# Interface edits in a minibinder against hybrid signal transduction histidine kinase L

This site on hybrid signal transduction histidine kinase L, from Geobacteraceae, poses a mixed chemical problem. Exposed methionines and a valine lie among arginines, lysines and serines, so a binder must cover nonpolar surface while leaving the nearby polar groups either paired or in water. The binder examined here is a helical minibinder of 85 residues. All structures and binding effects are computational predictions, with no experimental measurements behind them.

Target sequence: MDLHKCLIVDDEELARETLSLLLTGVECEMAKDGNEAVAKFEKSLDDGNRFDLVFLDIVMPELNGHETGKALRKREKDRNIPVGERTKIVMLTALNSPNDVMESMMSSQSSAYLVKPVEPQKLRETLSKIGLKIPK

Starting binder sequence: SEEEVILFIKILIKKVKNKKIKKIAKEFVKAVKNGESIGKLKKLLKEAQDVYDKTDFKDDEDETVAEFLVDNIASLLNLVEEENQ

Here is the predicted structure of the unmutated complex.
Amino acid sequence: MDLHKCLIVDDEELARETLSLLLTGVECEMAKDGNEAVAKFEKSLDDGNRFDLVFLDIVMPELNGHETGKALRKREKDRNIPVGERTKIVMLTALNSPNDVMESMMSSQSSAYLVKPVEPQKLRETLSKIGLKIPK
Amino acid sequence: SEEEVILFIKILIKKVKNKKIKKIAKEFVKAVKNGESIGKLKKLLKEAQDVYDKTDFKDDEDETVAEFLVDNIASLLNLVEEENQ
Repeated sequence: MDLHKCLIVDDEELARETLSLLLTGVECEMAKDGNEAVAKFEKSLDDGNRFDLVFLDIVMPELNGHETGKALRKREKDRNIPVGERTKIVMLTALNSPNDVMESMMSSQSSAYLVKPVEPQKLRETLSKIGLKIPK
Repeated sequence: SEEEVILFIKILIKKVKNKKIKKIAKEFVKAVKNGESIGKLKKLLKEAQDVYDKTDFKDDEDETVAEFLVDNIASLLNLVEEENQ
């Protein structure tokens, strides 16, 4: 499925901008923290213009990435969105141990992960695993 | 990789408490190893998704493990489909 719309959640502006440059032809919205991410995500559910994908940095001020991921899933569950139709979440992490990554993915309820810094080939491979592709 | 996703699925099968999802996940892994059709794999995934959606989980940890297991089954199917294209 072509990736149409995504939300990039990261407290660093340069990180958000750099990732968006790898997503040519995709509508990208930005959130600097978990609270902003939840607000934009909830609005997208209510407006019926849902994100296909959320990129979620797990280390952020206030509401961390794990708590943010759980909060997004709760908004979907409250609206009875079937598990097969929910938004994909890609966790952005510095972790590279399989056990640590698995625990972090479970805690954030994420669909996949990317180790920072995000590389174009790894991004494409990761999106393919979750059934998405960059449209160009 | 497929092998990495299969490893995650096997770990999650040991952790999941829901017996129906556990059984379906075991069948899915076996079906992939046996080279069974994409149609069968899609049916098994749909069955797991339906069980998850209809289950009233009383424990958040049990729900999270089950959800992650279903997600990893979907990822494995995507990888198998990619190989056949």

In the starting model, binder helices 1 and 4 cover the target's Met102, Met105 and Met106, while helix 3 meets the target loop containing Pro82 and Val83. Helix 4 also pairs acidic side chains with the target's Arg73, Lys77 and Arg86, and its far end reaches target Ser128 and Lys129. Each candidate is made from, and compared with, the best design so far, called the parent.

1. The E82Q variant is predicted to keep the affinity of the parent. Binder Glu82, near the end of helix 4, hydrogen-bonds to target Ser128. Gln82 lies against the same serine and bonds to its backbone. A neutral amide appears to serve as well as a carboxylate here, and the starting design remains the parent.

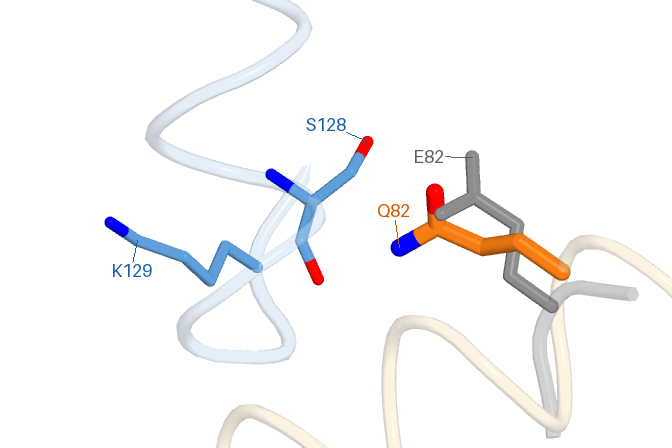
E82Q is shown with the old side chain in gray, the new one in orange, and target Ser128 and Lys129 in blue. Throughout, dashed lines are the polar contacts of just the one model drawn; the description keeps to bonds found in a majority of the models.

2. Against the target, the N72Q variant is predicted to perform better than the parent. Binder Asn72 on helix 4 has no steady partner, whereas Gln72 hydrogen-bonds to the backbone of target Ser111. The extra methylene probably gives the amide the reach it needs. Nearby, binder Asp71 moves its salt bridge from target Arg86 to Lys88 and also bonds to Ser111. Binder Phe68 gains contact with target Met102, while binder Glu67 loses its close packing against Arg86. N72Q is carried forward.

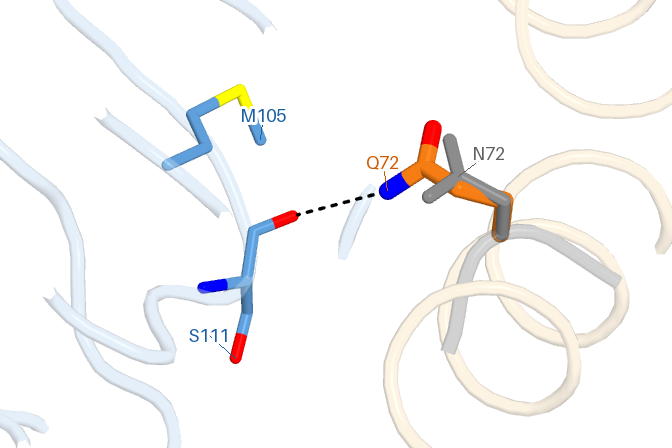
N72Q is shown with target Met105 and Ser111.

3. Following E63N+E67K+F68I, the binder is expected to bind far less tightly. On the parent's helix 4, Glu63 pairs with target Lys77, Glu67 pairs with target Arg73 and Arg86, and Phe68 covers the methionine patch. The candidate cannot be placed reliably on the target. Removing one acid and turning another into lysine plausibly clashes with this positively charged surface, but the effects of the three edits cannot be separated here. The parent is retained.

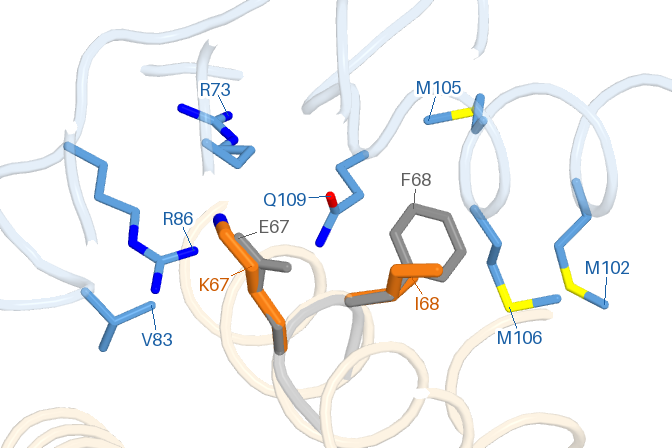
F68I and E67K are shown with the variant laid onto the parent's pose, beside target Arg73, Val83, Arg86, Met102, Met105, Met106 and Gln109.

4. With S75D, the modelled grip on the target is worse. Binder Ser75 on helix 4 rests against target Lys129, but Asp75 only grazes it and forms no salt bridge despite the opposite charge. The binder shifts, with helix 1 gaining contacts to target Pro98, Val101 and Tyr113 as helix 3 loses contacts to Pro82 and Val83. A larger, strongly hydrated carboxylate may fit poorly where serine sits. The edit is dropped.

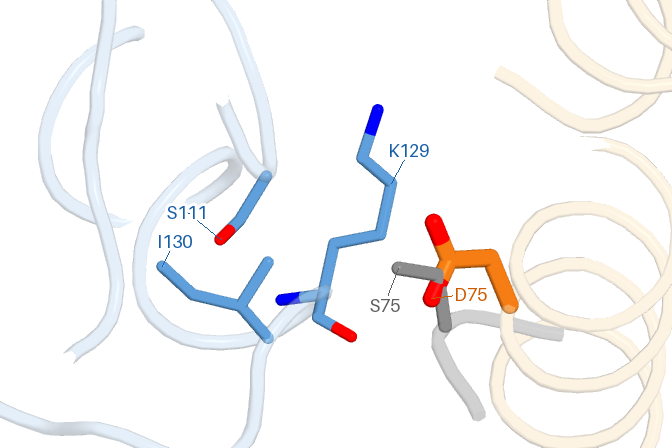
S75D is shown with target Ser111, Lys129 and Ile130.

5. Predicted affinity after E47Q stands level with that of the parent. Neither glutamate nor glutamine at this position on binder helix 3 makes lasting contact with the target, which is consistent with its charge mattering little. The parent is unchanged.

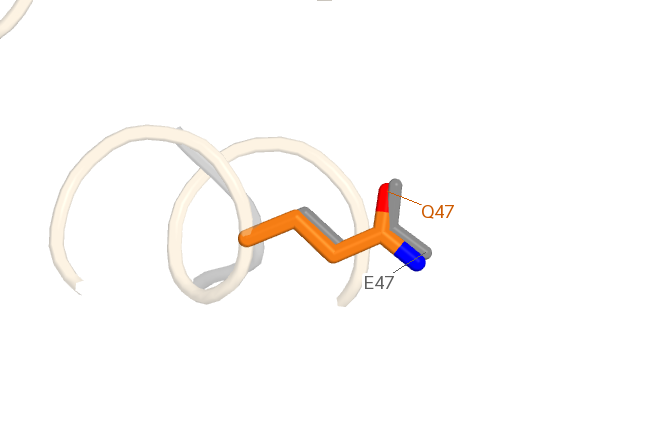
E47Q is shown with no target residue close enough to be drawn.

6. The F8Y+D53G+E82Q variant is predicted to bind the target far worse. In the parent, Phe8 touches target Met102, Asp53 touches target Pro82 and bonds to the Val83 backbone, and Glu82 bonds to target Ser128. No dependable arrangement emerges for the candidate. E82Q alone is neutral in candidate 1, so suspicion falls on the other edits. Glycine removes the Asp53 side chain and may loosen helix 3, while tyrosine brings a hydroxyl to a largely nonpolar patch. Either or both could be responsible, and none of the edits is kept.

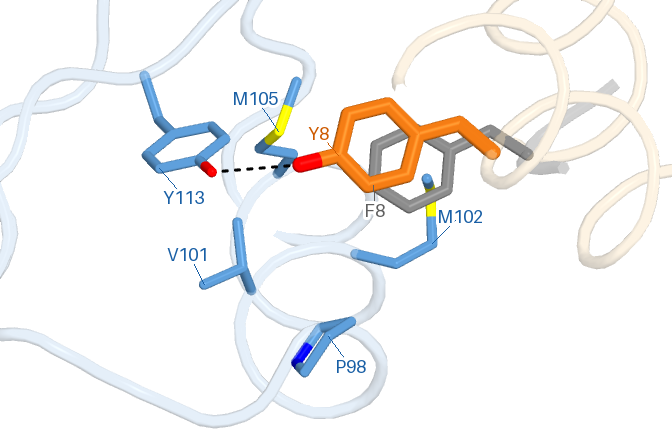
F8Y is shown with target Pro98, Val101, Met102, Met105 and Tyr113.

7. The F8W variant is expected to retain about the parent's affinity. Binder Phe8 on helix 1 contacts target Met102, and the larger indole extends to Val101, Met105 and Tyr113 as well. Elsewhere, binder Glu67 loses its salt bridge to target Arg73. These changes may offset each other, so that the wider nonpolar coverage brings no net benefit. Phe8 stays.

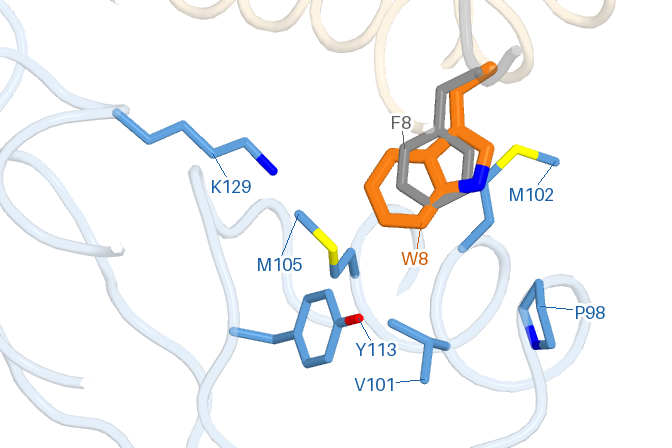
F8W is shown with target Pro98, Val101, Met102, Met105, Tyr113 and Lys129.

8. Against the target, the Q72I variant is computed to perform far worse than the parent. An isoleucine side chain cannot replace the hydrogen bond from binder Gln72 to the target's Ser111 backbone, and the binding mode becomes uncertain. The starting Asn72 also lacks that bond yet supports a defined complex, so placing a branched, nonpolar group beside the polar loop probably carries a further cost. Gln72 is retained.

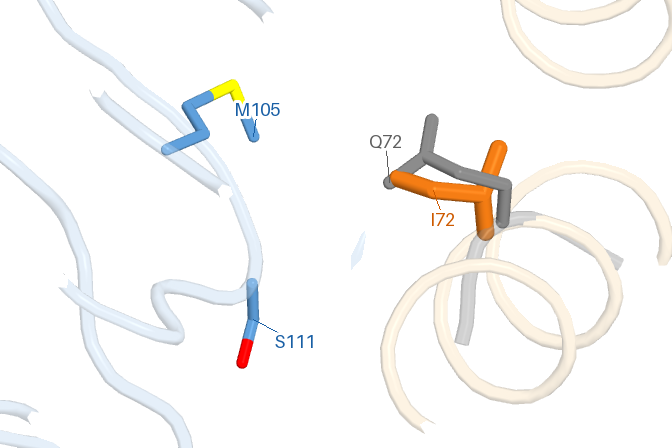
Q72I is shown with target Met105 and Ser111.

9. Following N78T, the binder is predicted to bind much less tightly. Binder Asn78 on helix 4 lies against target Lys129 and hydrogen-bonds to its backbone. With Thr78, the complex is too uncertain for contacts to be assigned. Threonine has a shorter polar reach and branches at the β-carbon, so it may miss the backbone or distort the local fit. The edit is discarded.

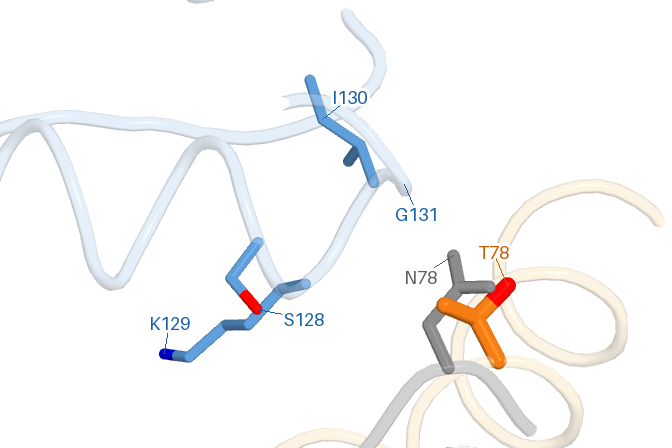
N78T is shown with target Ser128, Lys129, Ile130 and Gly131.

10. With D71G, the binder is expected to grip the target less well. Binder Asp71 forms a salt bridge with target Lys88 and a hydrogen bond with Ser111, and glycine keeps neither. Binder Glu4 and Phe8 gain contacts, while Ile11, Gln49 and Asp53 lose some. The missing polar anchor is a likely cause of the decline, perhaps compounded by glycine's flexibility within helix 4. Asp71 stays.

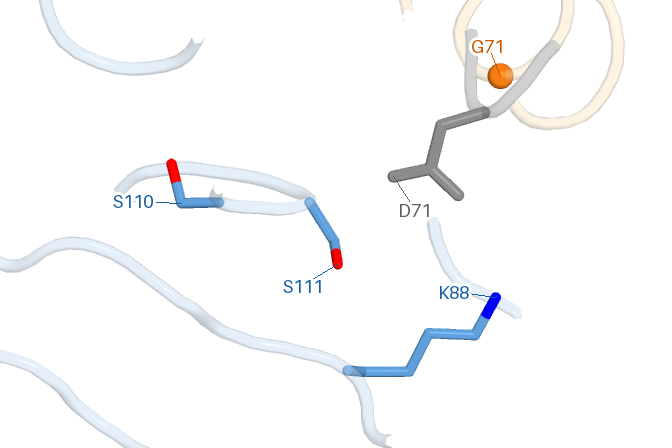
D71G is shown with target Lys88, Ser110 and Ser111.

11. Computed affinity after Y52F stands above that of the parent. Binder Tyr52 on helix 3 leans on target Val83 and hydrogen-bonds to Arg86, whereas Phe52 keeps only the valine contact. Binder Glu67 also comes to touch Val83, giving up its links to target Arg73 and Gln109. The contacts do not readily explain the gain, although the hydroxyl may cost more to strip of water than its bond returns. Y52F joins N72Q in the parent.

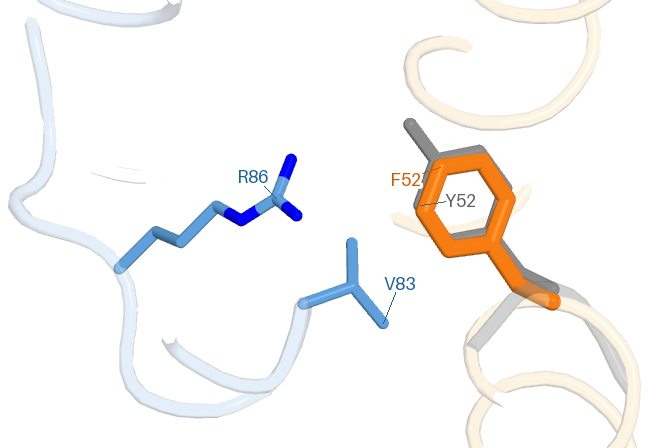
Y52F is shown with target Val83 and Arg86.

12. The Q49L variant binds the target worse, according to the prediction. Both Gln49 and Leu49 on binder helix 3 touch target Val83, so the more hydrophobic side chain finds no new partner. Elsewhere, the salt bridge between binder Glu63 and target Lys77 disappears. That loss may contribute, but the local contacts give no clear reason for the result. Gln49 is kept.

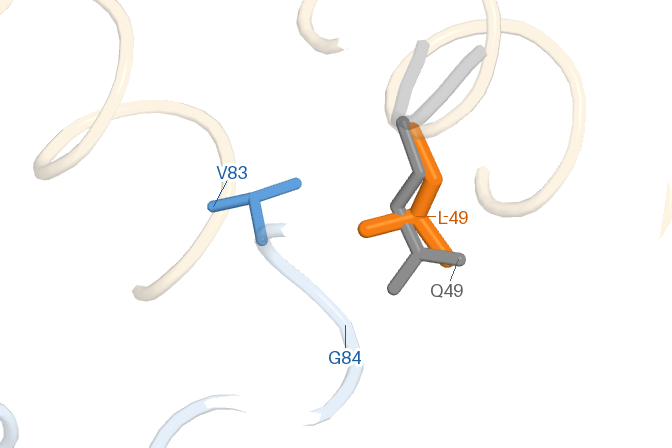
Q49L is shown with target Val83 and Gly84.

13. The F68I variant is predicted to gain a great deal of affinity. Binder Phe68 spans target Met102, Met105 and Met106, while the smaller Ile68 sits against Met106 and Gln109. On binder helix 1, Leu7 now reaches Met102, and Phe8 reaches Met105 and Met106. Removing the ring from helix 4 apparently lets helix 1 settle onto the methionines. The result also points to the charge edits as the likelier problem in candidate 3, although that candidate lacks Y52F. F68I is carried forward.

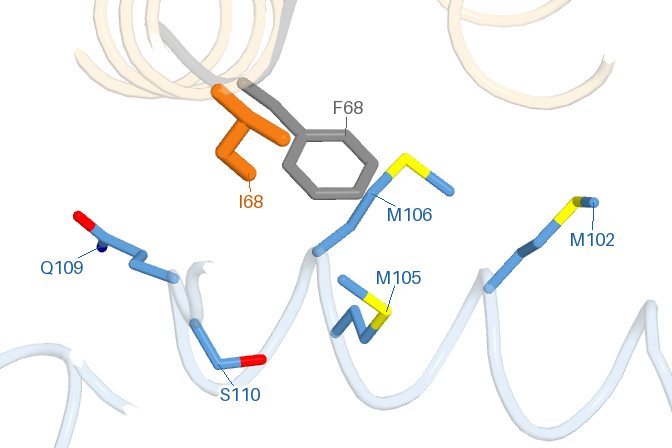
F68I is shown with target Met102, Met105, Met106, Gln109 and Ser110.

14. Against the target, the I11Q+E67L+I68V variant is predicted to outperform the parent. In this parent, binder Glu67 forms salt bridges with target Arg73 and Arg86 but also lies near the like charge of target Glu76. Leu67 instead rests against Arg73 and Gln109, which may relieve repulsion while using the nonpolar stems of those side chains. Binder Val68 keeps target Met106 but not Gln109. Binder Gln11 touches target Met102 as Ile11 does, and binder Leu7 loses that contact. No single edit can be credited, and all three are carried forward.

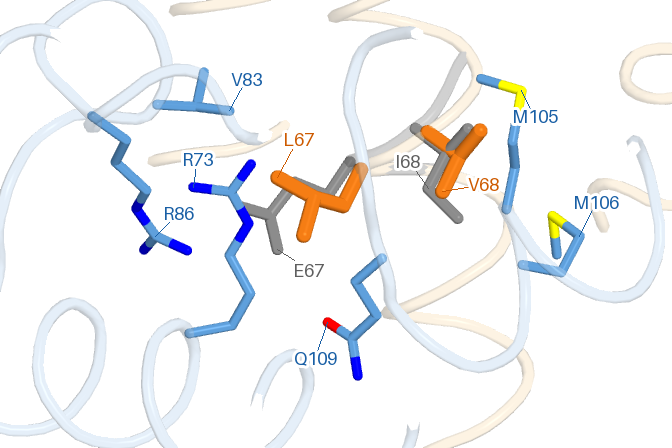
E67L and I68V are shown with target Arg73, Val83, Arg86, Met105, Met106 and Gln109.

15. Following Q11I, the binder is expected to bind about as tightly as the parent. Either side chain at this position on binder helix 1 contacts target Met102. Because the reversal makes little difference, the gain in candidate 14 probably comes from E67L, I68V or the two together. The parent keeps Gln11.

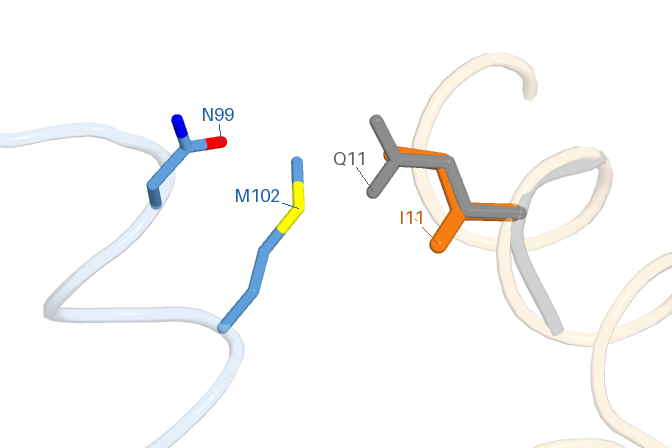
Q11I is shown with target Asn99 and Met102.

16. With Q49V, the predicted grip on the target is far worse. Binder Val49 touches target Val83 just as Gln49 does, so the contacts leave the loss unexplained. Since leucine also fares worse, this position may need glutamine's unbranched stem and polar tip, and valine's lower helix propensity could add to the penalty. The edit is not kept.

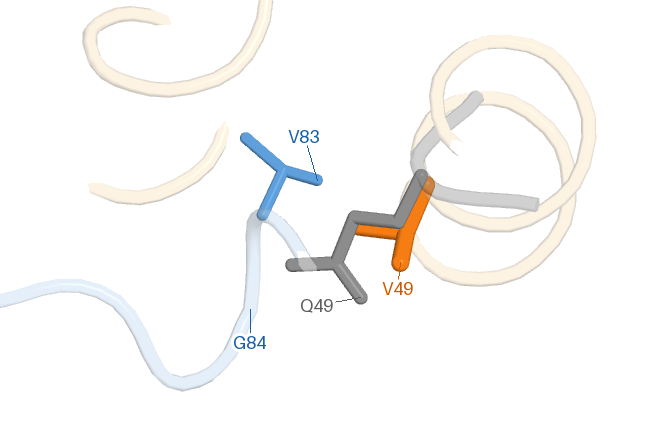
Q49V is shown with target Val83 and Gly84.

The best design overall is candidate 14, which differs from the start by I11Q+Y52F+E67L+F68V+N72Q. It is predicted to bind far better than the starting design, and its interface is modelled with confidence.

Final binder sequence: SEEEVILFIKQLIKKVKNKKIKKIAKEFVKAVKNGESIGKLKKLLKEAQDVFDKTDFKDDEDETVALVLVDQIASLLNLVEEENQ

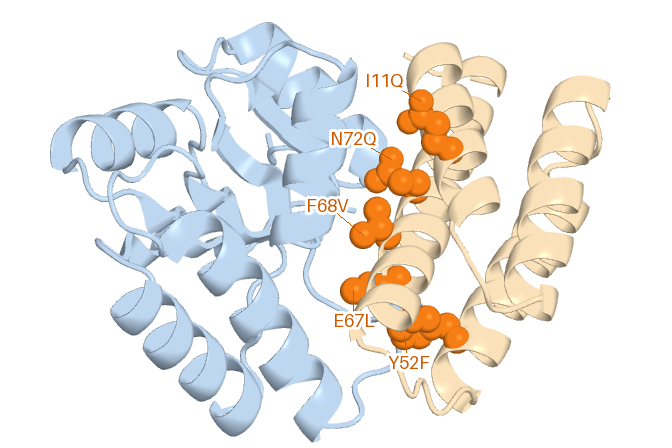
The final complex is shown with the target in pale blue, the binder in pale orange, and side chains that differ from the start as orange spheres.

Over the target's methionine patch, the predictions favor nonpolar side chains that fit together without excess bulk. Binder position 68 suits a compact isoleucine or valine against Met106, alongside an aromatic ring at position 8 on Met102 and Met105. At target Val83, they favor binder Phe52 and Gln49, with Asp53 bonded to the loop backbone. The best design also keeps binder Glu63 paired with target Lys77 and accepts leucine at position 67.

Along helix 4, the predictions favor polar groups with the reach to meet specific target partners: Asp71 for Lys88 and Ser111, Gln72 for the Ser111 backbone, and Asn78 for the Lys129 backbone, with a small Ser75 between them. Binder positions 11, 47 and 82 tolerate the exchanges tried. The predictions disfavor leucine or valine at 49, glycine at 71, isoleucine at 72, aspartate at 75 and threonine at 78. Less certainly, because they occur only in combined edits, the same holds for tyrosine at 8, glycine at 53, and a shift toward positive charge at 63 and 67, opposite the target's basic residues.